# Antibody mutations against a gammaproteobacterial STAS domain

The target is a STAS domain-containing protein from Gammaproteobacteria, possibly represented here by a single domain. The site spans strands, loops and parts of helices, mixing lysines and glutamates with hydrophobic side chains.

Target sequence: MSVESKLSTDNTTLVISVKGVFDFNLLNEFRRAYSVENMKVEKVIVDMRNTTAIDSSALGMLLNMNRYLEKFGVEIFIENSNEDVKGVFDITHFNKIFTIE

Starting antibody Fv: VH: DVQLQESGPSLVKPSQTLSLTCSVTGDSYYRKYASWIRKFPGNRLEYMGYVHNSGRLTYNPSLKSRISITRDTSKNQYYLDLNSVTTEDTATYYCANRTLRYWGQGTLVTVSA VL: DIVLTQSPATLSVTPGNSVSLSCRASQSIELFIHWYQQKSHESPRLLIKAGSYRLSGIPSRFSGSGSGTDFTLSINSVETEDFGMYFCQQTEDDVLTFGGGTKLEIK

Co-folded model of the target and the binder:
Amino acid sequence: MSVESKLSTDNTTLVISVKGVFDFNLLNEFRRAYSVENMKVEKVIVDMRNTTAIDSSALGMLLNMNRYLEKFGVEIFIENSNEDVKGVFDITHFNKIFTIE
Amino acid sequence: DVQLQESGPSLVKPSQTLSLTCSVTGDSYYRKYASWIRKFPGNRLEYMGYVHNSGRLTYNPSLKSRISITRDTSKNQYYLDLNSVTTEDTATYYCANRTLRYWGQGTLVTVSA
Amino acid sequence: DIVLTQSPATLSVTPGNSVSLSCRASQSIELFIHWYQQKSHESPRLLIKAGSYRLSGIPSRFSGSGSGTDFTLSINSVETEDFGMYFCQQTEDDVLTFGGGTKLEIK
Repeated sequence: MSVESKLSTDNTTLVISVKGVFDFNLLNEFRRAYSVENMKVEKVIVDMRNTTAIDSSALGMLLNMNRYLEKFGVEIFIENSNEDVKGVFDITHFNKIFTIE
Repeated sequence: DVQLQESGPSLVKPSQTLSLTCSVTGDSYYRKYASWIRKFPGNRLEYMGYVHNSGRLTYNPSLKSRISITRDTSKNQYYLDLNSVTTEDTATYYCANRTLRYWGQGTLVTVSA
Repeated sequence: DIVLTQSPATLSVTPGNSVSLSCRASQSIELFIHWYQQKSHESPRLLIKAGSYRLSGIPSRFSGSGSGTDFTLSINSVETEDFGMYFCQQTEDDVLTFGGGTKLEIK
């Protein structure tokens, strides 16, 4: 269970990678990944290729990040979710809020 | 790098619908959103709304009864329709990305009988 | 709705002098103010986001400060290319609003 972040070489993109189950146990790591000091970026990509599952607390964490970063003029994208995670996004209509690919 | 370009008629008669197109090229991430902003004579800017490539819409509540923002995802084109226009809708219309970082050149639309 | 009030409406300045442009919000918007420049016949250009974050390519003579309700765009040693309109814009609310603008003109 981990959250990693990486800036692109041109500093325009922050990639946040979530490994394992995305739930409340990752709250502090996830918040730290998008700290204000790095908000010179133009976009954030949440890379979920290694995310096995997501729950309602993690959906809330994504919404909170979106509200926060949007105020800084940062666009947010969710990529590489598996079928189970996509199913959760579909049921909760998350595509109305995020670009999910 | 992203380029946005507005197109449409420059003159619209009162009570008609103002229809504009935003064509977006370049960076694949910024082609997923289009926002509309207008600048009135006298330099007042007004945010009108945006549409996400997935179809999600946000409108300025003051325009909600008259505005429609739609898209054609195969063409990366985004459309603004403003119904029942009056001379007070005369403005330069801009499209931009969601965060208003990248703007088109703008197109002046005059509403006049 | 969050109302942004910019002052003065017009600011006349001799190149080389420094100026400050004011933007006041009707309620606290924390640091979520953004500053745009618009020259004649051009589109708005984002200069500073979130109060003080100067974008790449923007000259260091531009700076932003303030929080809560009172915000300032400062231009140290104005150059002739700086004349034009300046707008503040807030993102605290989902309905984005702009200030009325300050026209910076040659004295």

Every structure here, and every gain, loss or tie, is computed rather than measured. Numbering is sequential along each chain rather than by an antibody scheme, and residues without a heavy-chain or light-chain label belong to the target. Each trial is compared with the template, the best design so far.

## Trial 1: heavy-chain R56S and R98K, light-chain L31E and F32H

Heavy-chain Arg56 (CDR-H2) grazes Lys96, and heavy-chain Arg98 (CDR-H3) forms a salt bridge with Glu70. In CDR-L1, light-chain Leu31 and Phe32 pack against Phe72, the latter also against Lys71.

According to the structural model, these mutations increase binding, and all four enter the template. Heavy-chain Ser56 hydrogen-bonds to the Lys96 backbone, heavy-chain Lys98 trades the salt bridge for packing on Glu75, and both light-chain replacements keep their partners. Removing a positive charge beside Lys96 may help, but no mutation can be credited alone.

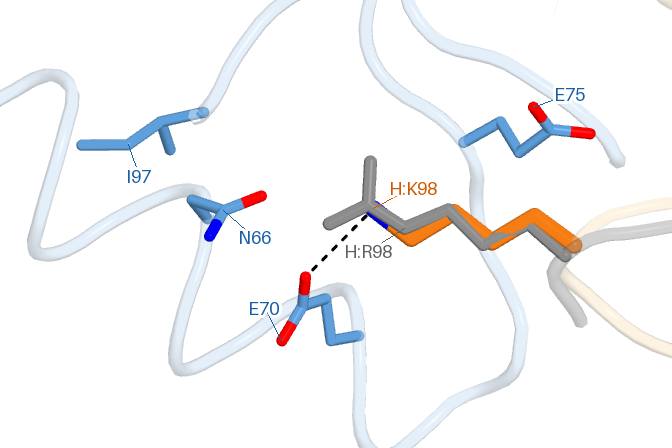
Heavy-chain R98K near the target's Glu70 and Glu75, with the old side chain gray, the new one orange and target residues blue. In every panel, a dashed line is a polar contact in that particular model; some don't hold up in repeat predictions, and the text doesn't count them.

## Trial 2: heavy-chain Y29K, Y30E and S54D, light-chain K49L

In CDR-H1, heavy-chain Tyr29 lies across Lys43, Ile45, Phe77 and Glu79, hydrogen-bonding to the last, while heavy-chain Tyr30 bonds to Glu42 and packs on Glu75. Heavy-chain Ser54 bonds to the Asn95 backbone, and light-chain Lys49, a framework residue, to the backbone of Met39, Val41 and Phe72.

This variant is expected to bind far more loosely than the template. No reliable binding arrangement emerges, perhaps because several anchors go at once.

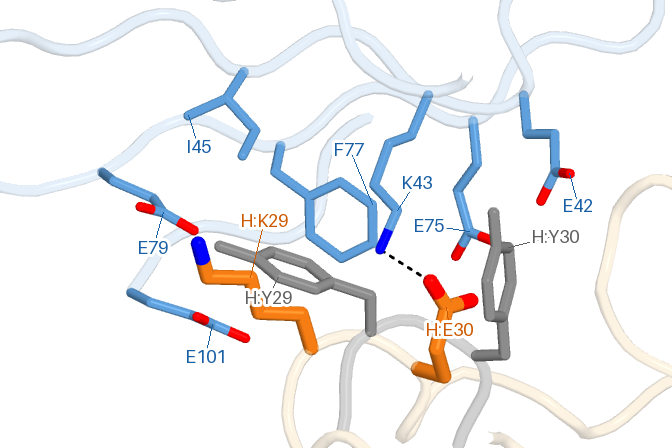
Heavy-chain Y29K and Y30E, with target residues including Glu42, Glu75 and Phe77.

## Trial 3: heavy-chain Y29T, R101H and Y102H, light-chain K49V

Heavy-chain Tyr29 and light-chain Lys49 have the contacts just described. In CDR-H3, heavy-chain Arg101 and Tyr102 hold Glu42 by a salt bridge and a hydrogen bond, respectively.

The prediction is a much worse binder, which the model cannot place with confidence. Valine cannot replace lysine's hydrogen bonds, and histidines may not reach Glu42, but the individual costs are unknown.

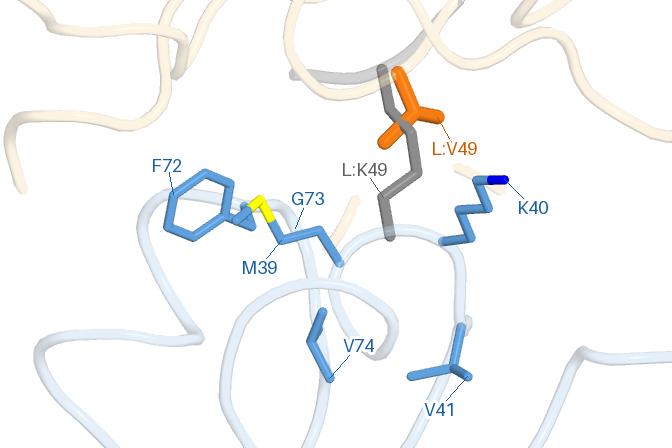
Light-chain K49V laid onto the earlier design's pose, beside the target's Met39, Val41 and Phe72.

## Trial 4: heavy-chain Y29R, S54A and T99S, light-chain E31P

Heavy-chain Tyr29 covers the patch around Phe77, heavy-chain Ser54 bonds to Asn95, and heavy-chain Thr99 rests on Gly73, Val74 and Glu75. Light-chain Glu31 touches Phe72.

Predicted affinity is neither raised nor lowered appreciably, so the template stays. Heavy-chain Arg29 forms a salt bridge with Glu79, and heavy-chain Ser99 hydrogen-bonds to Glu75. Heavy-chain Ala54 merely packs on Asn95, while light-chain Pro31 still meets Phe72. Gains and losses may cancel.

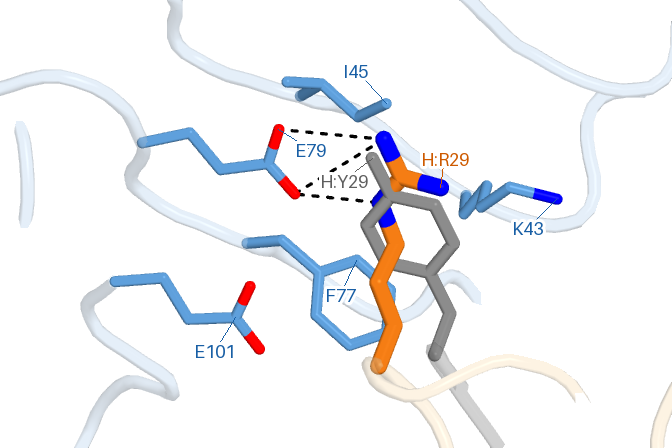
Heavy-chain Y29R with the target's Lys43, Phe77 and Glu79.

## Trial 5: heavy-chain Y30D

Heavy-chain Tyr30 bridges two acidic residues, Glu42 and Glu75.

For this variant, computed affinity falls steeply. The aspartate gains a salt bridge with Lys43 but sits close to Glu75, which loses its hydrogen bond from heavy-chain Asn97. Repulsion and the missing ring probably outweigh the new charge pair.

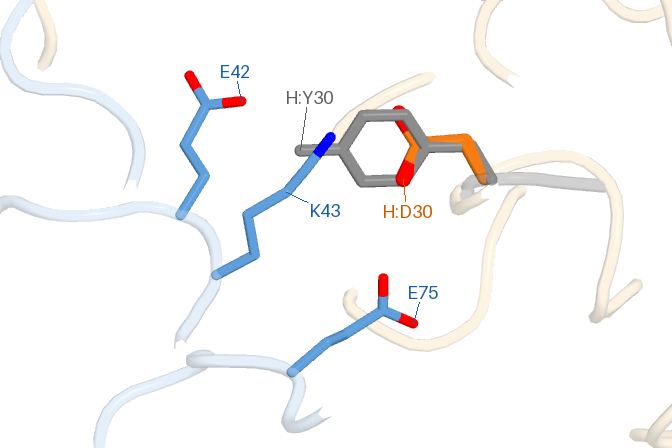
Heavy-chain Y30D among the target's Glu42, Lys43 and Glu75.

## Trial 6: heavy-chain Y29R

Heavy-chain Tyr29, which packs on Lys43, Ile45 and Phe77 and bonds to Glu79, now changes alone.

In the model, binding is essentially unaffected, and tyrosine stays. Arginine keeps the packing and forms a salt bridge with Glu79, although heavy-chain Tyr30 loses its bond to Glu42. A long side chain with a flat, hydrogen-donating tip apparently substitutes for the ring.

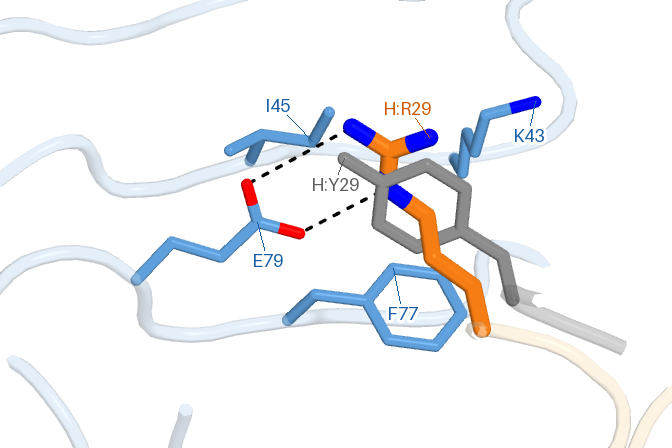
Heavy-chain Y29R against the target's Lys43, Ile45, Phe77 and Glu79.

## Trial 7: light-chain G51S

Light-chain Gly51, in CDR-L2, makes no lasting contact with the target.

The variant's predicted binding is practically indistinguishable from the template's, and it is not kept. Serine makes no steady contact either, which likely explains the tie.

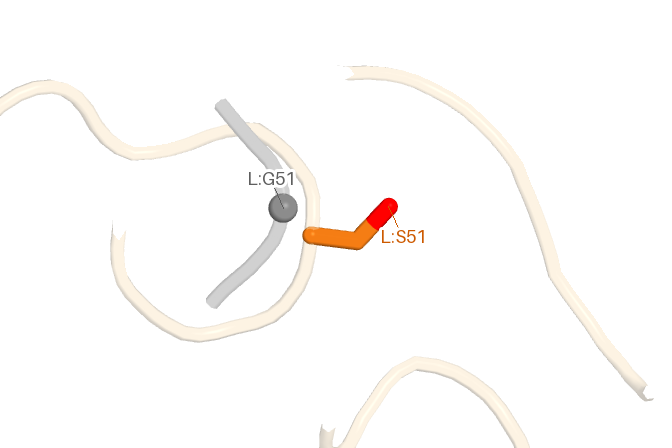
Light-chain G51S, with no target residue near enough to draw.

## Trial 8: heavy-chain Y30D, S54Y, T99Y and Y102F

Heavy-chain Tyr30 and Tyr102 both hydrogen-bond to Glu42. Heavy-chain Ser54 bonds to Asn95, and heavy-chain Thr99 lies along Gly73 to Glu75.

The combination is predicted to be a worse binder. Heavy-chain Asp30 again sits near Glu75, while heavy-chain Tyr54 and Phe102 only brush the target. Heavy-chain Tyr99 extends its packing to Glu70. The drop is smaller than with Y30D alone, so the other mutations may together compensate in part.

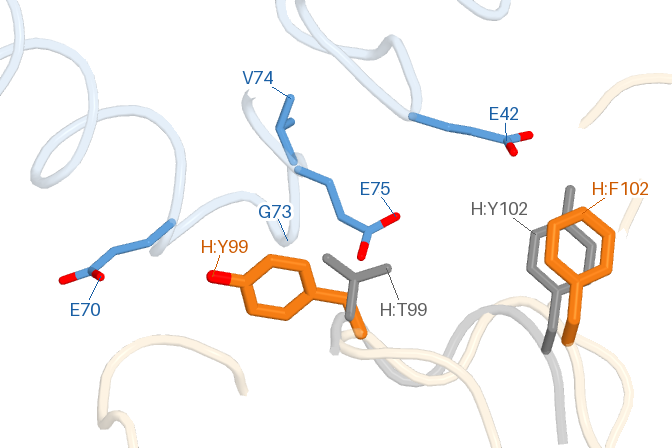
Heavy-chain T99Y and Y102F, with the target's Glu42, Glu70 and Glu75.

## Trial 9: heavy-chain Y29F and K98R, light-chain E31R and T91P

Heavy-chain Tyr29 bonds to Glu79, heavy-chain Lys98 packs on Glu75, and light-chain Glu31 touches Phe72. Light-chain Thr91 (CDR-L3) packs on Lys71 and bonds to its backbone.

Expected affinity is sharply lowered, and the model finds no dependable pose. Phenylalanine and proline both lack the hydroxyls they replace, and proline may distort the loop, but the cause is not isolated.

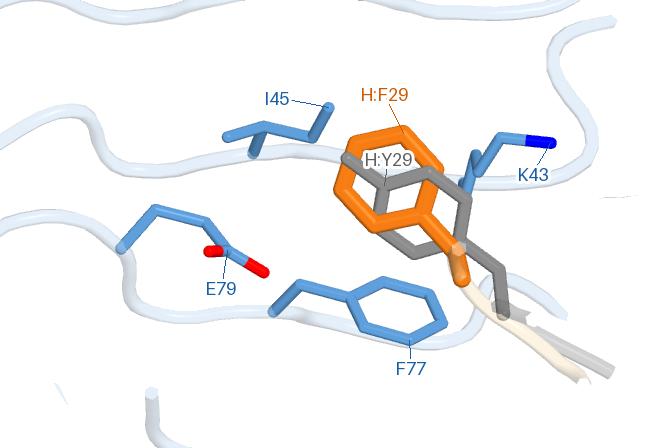
Heavy-chain Y29F with the target's Ile45, Phe77 and Glu79.

## Trial 10: heavy-chain S54T, T99N and Y102E, light-chain E31Q

The original residues contact Asn95, the Gly73 to Glu75 stretch, Glu42 and Phe72, respectively.

Modelled affinity falls a long way. Heavy-chain Thr54 and light-chain Gln31 preserve their contacts, and heavy-chain Asn99 adds hydrogen bonds to Gly73 and Glu75. Heavy-chain Glu102, however, loses touch with the target, and the bond from heavy-chain Asn97 to Glu75 disappears. An acid replacing a partner of Glu42 is the likeliest cause, though it is not tested alone.

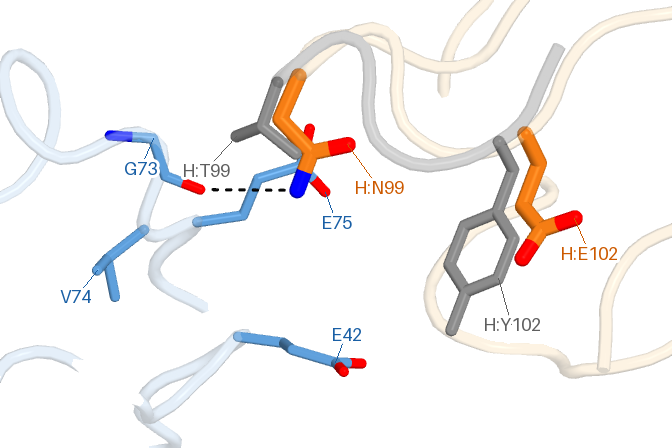
Heavy-chain T99N and Y102E, with the target's Glu42, Gly73 and Glu75.

## Trial 11: light-chain E92G

Light-chain Glu92, in CDR-L3, packs against Lys71 and forms a salt bridge with it.

The model indicates that this mutation decreases binding. Glycine makes no stable contact, and neighboring light-chain Thr91 also stops packing on Lys71. The charge pair probably helps hold this loop against the target's helix.

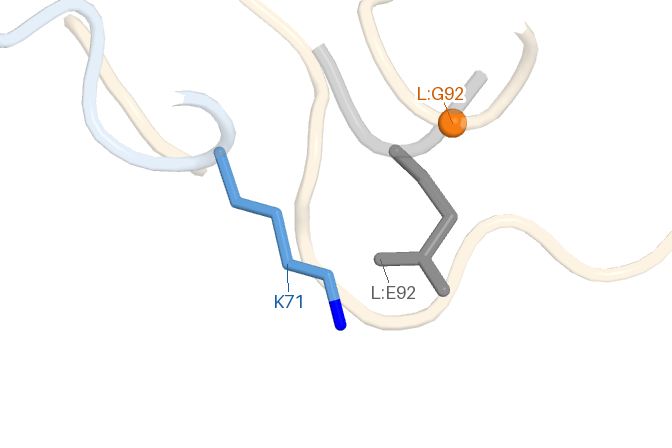
Light-chain E92G beside the target's Lys71.

## Trial 12: heavy-chain L57T

Heavy-chain Leu57, in CDR-H2, has no persistent target contact.

This variant is predicted to bind more tightly and becomes the template. Threonine also stays clear of the target. Elsewhere, light-chain Tyr53 gains a bond to the Glu37 backbone, while light-chain Lys49 loses one to Met39. These contacts do not readily explain the gain.

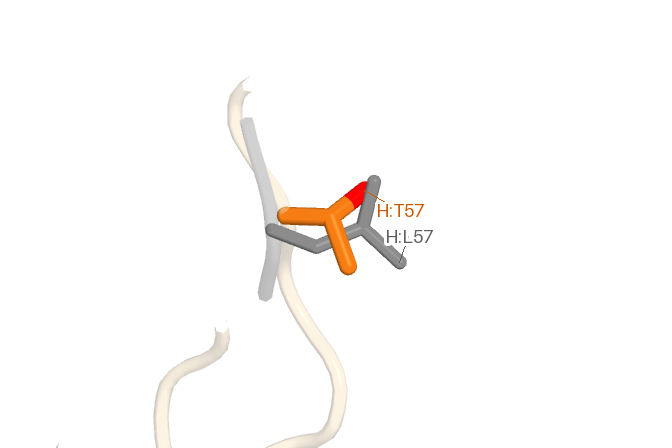
Heavy-chain L57T, with no target residue within drawing range.

## Trial 13: heavy-chain Y30D

In the updated template, heavy-chain Tyr30 still bonds to Glu42 and packs on Glu75.

The prediction is again a far worse binder. Aspartate lies near Glu75, this time without pairing with Lys43, and a salt bridge that heavy-chain Lys98 makes with Glu70 in this template is lost. Negative charge seems a poor replacement for this ring in either background.

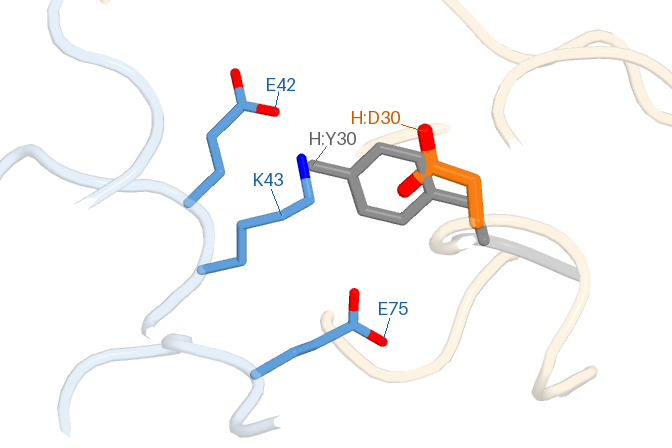
Heavy-chain Y30D with the target's Glu42, Lys43 and Glu75.

## Trial 14: heavy-chain K32Y

Heavy-chain Lys32, in CDR-H1, packs on the target's Thr99 and forms a salt bridge with Glu101.

Predicted affinity is raised, and the mutation joins the template. Tyrosine hydrogen-bonds to Glu101 and packs against Phe77, Thr99 and Glu101. Broader packing, with a polar link retained, is plausibly worth more than the salt bridge.

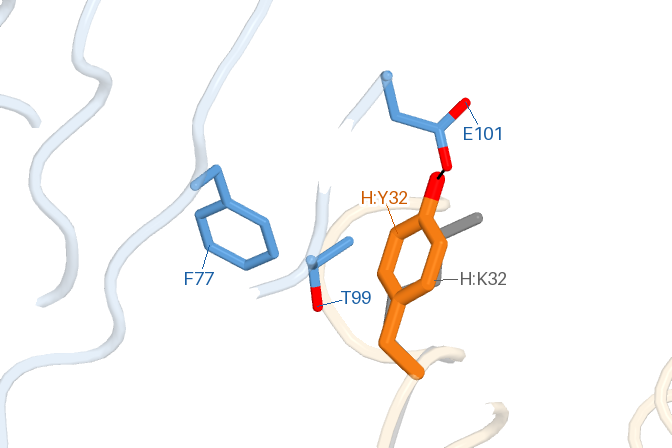
Heavy-chain K32Y with the target's Phe77, Thr99 and Glu101.

## Trial 15: heavy-chain H52R

Heavy-chain His52, in CDR-H2, hydrogen-bonds to the target's Thr99.

For this variant, computed affinity falls sharply. Arginine gives up that bond to pack on Lys96 and Ile97 and bond to their backbone. The new contacts apparently fail to compensate, perhaps because they bring positive charge toward Lys96.

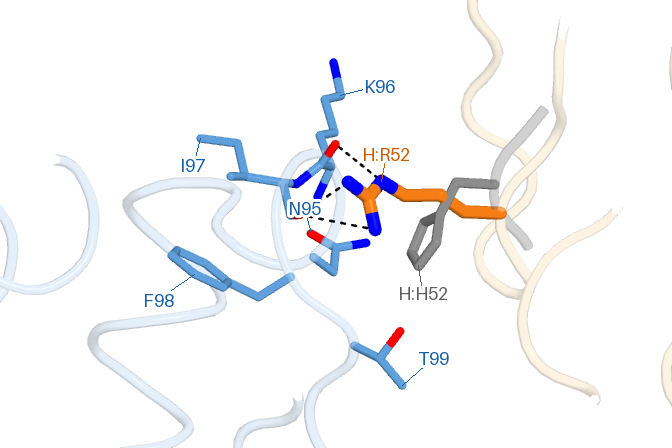
Heavy-chain H52R near the target's Lys96, Ile97 and Thr99.

## The final design

The best design comes from trial 14 and is predicted to bind far better than the start, with a confidently modelled interface. It carries heavy-chain K32Y, R56S, L57T and R98K, plus light-chain L31E and F32H.

Final sequence: VH: DVQLQESGPSLVKPSQTLSLTCSVTGDSYYRYYASWIRKFPGNRLEYMGYVHNSGSTTYNPSLKSRISITRDTSKNQYYLDLNSVTTEDTATYYCANKTLRYWGQGTLVTVSA VL: DIVLTQSPATLSVTPGNSVSLSCRASQSIEEHIHWYQQKSHESPRLLIKAGSYRLSGIPSRFSGSGSGTDFTLSINSVETEDFGMYFCQQTEDDVLTFGGGTKLEIK

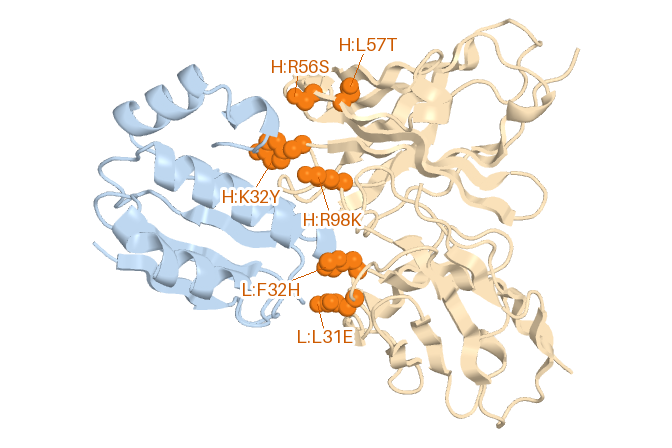
The final complex, with the target pale blue, the binder pale orange and side chains that differ from the start as orange spheres.

## What this target wants

The predictions favor broad side chains with hydrogen-donating tips around Phe77: tyrosine at heavy-chain 32, and tyrosine or arginine at heavy-chain 29. Glu42, Glu70 and Glu75 appear to suit neutral donors and positive charges, supplied by heavy-chain Tyr30, Asn97, Lys98, Arg101 and Tyr102. Lys71 favors an acidic partner at light-chain 92, and the target's Thr99 suits the compact heavy-chain His52.

Light-chain Lys49, light-chain Thr91 and heavy-chain Ser56 bond to the target's backbone and look worth keeping, although each is changed only in combination. The predictions argue against aspartate at heavy-chain 30, arginine at heavy-chain 52, glycine at light-chain 92 and, less certainly, an acid at heavy-chain 102 or the removal of several anchors together.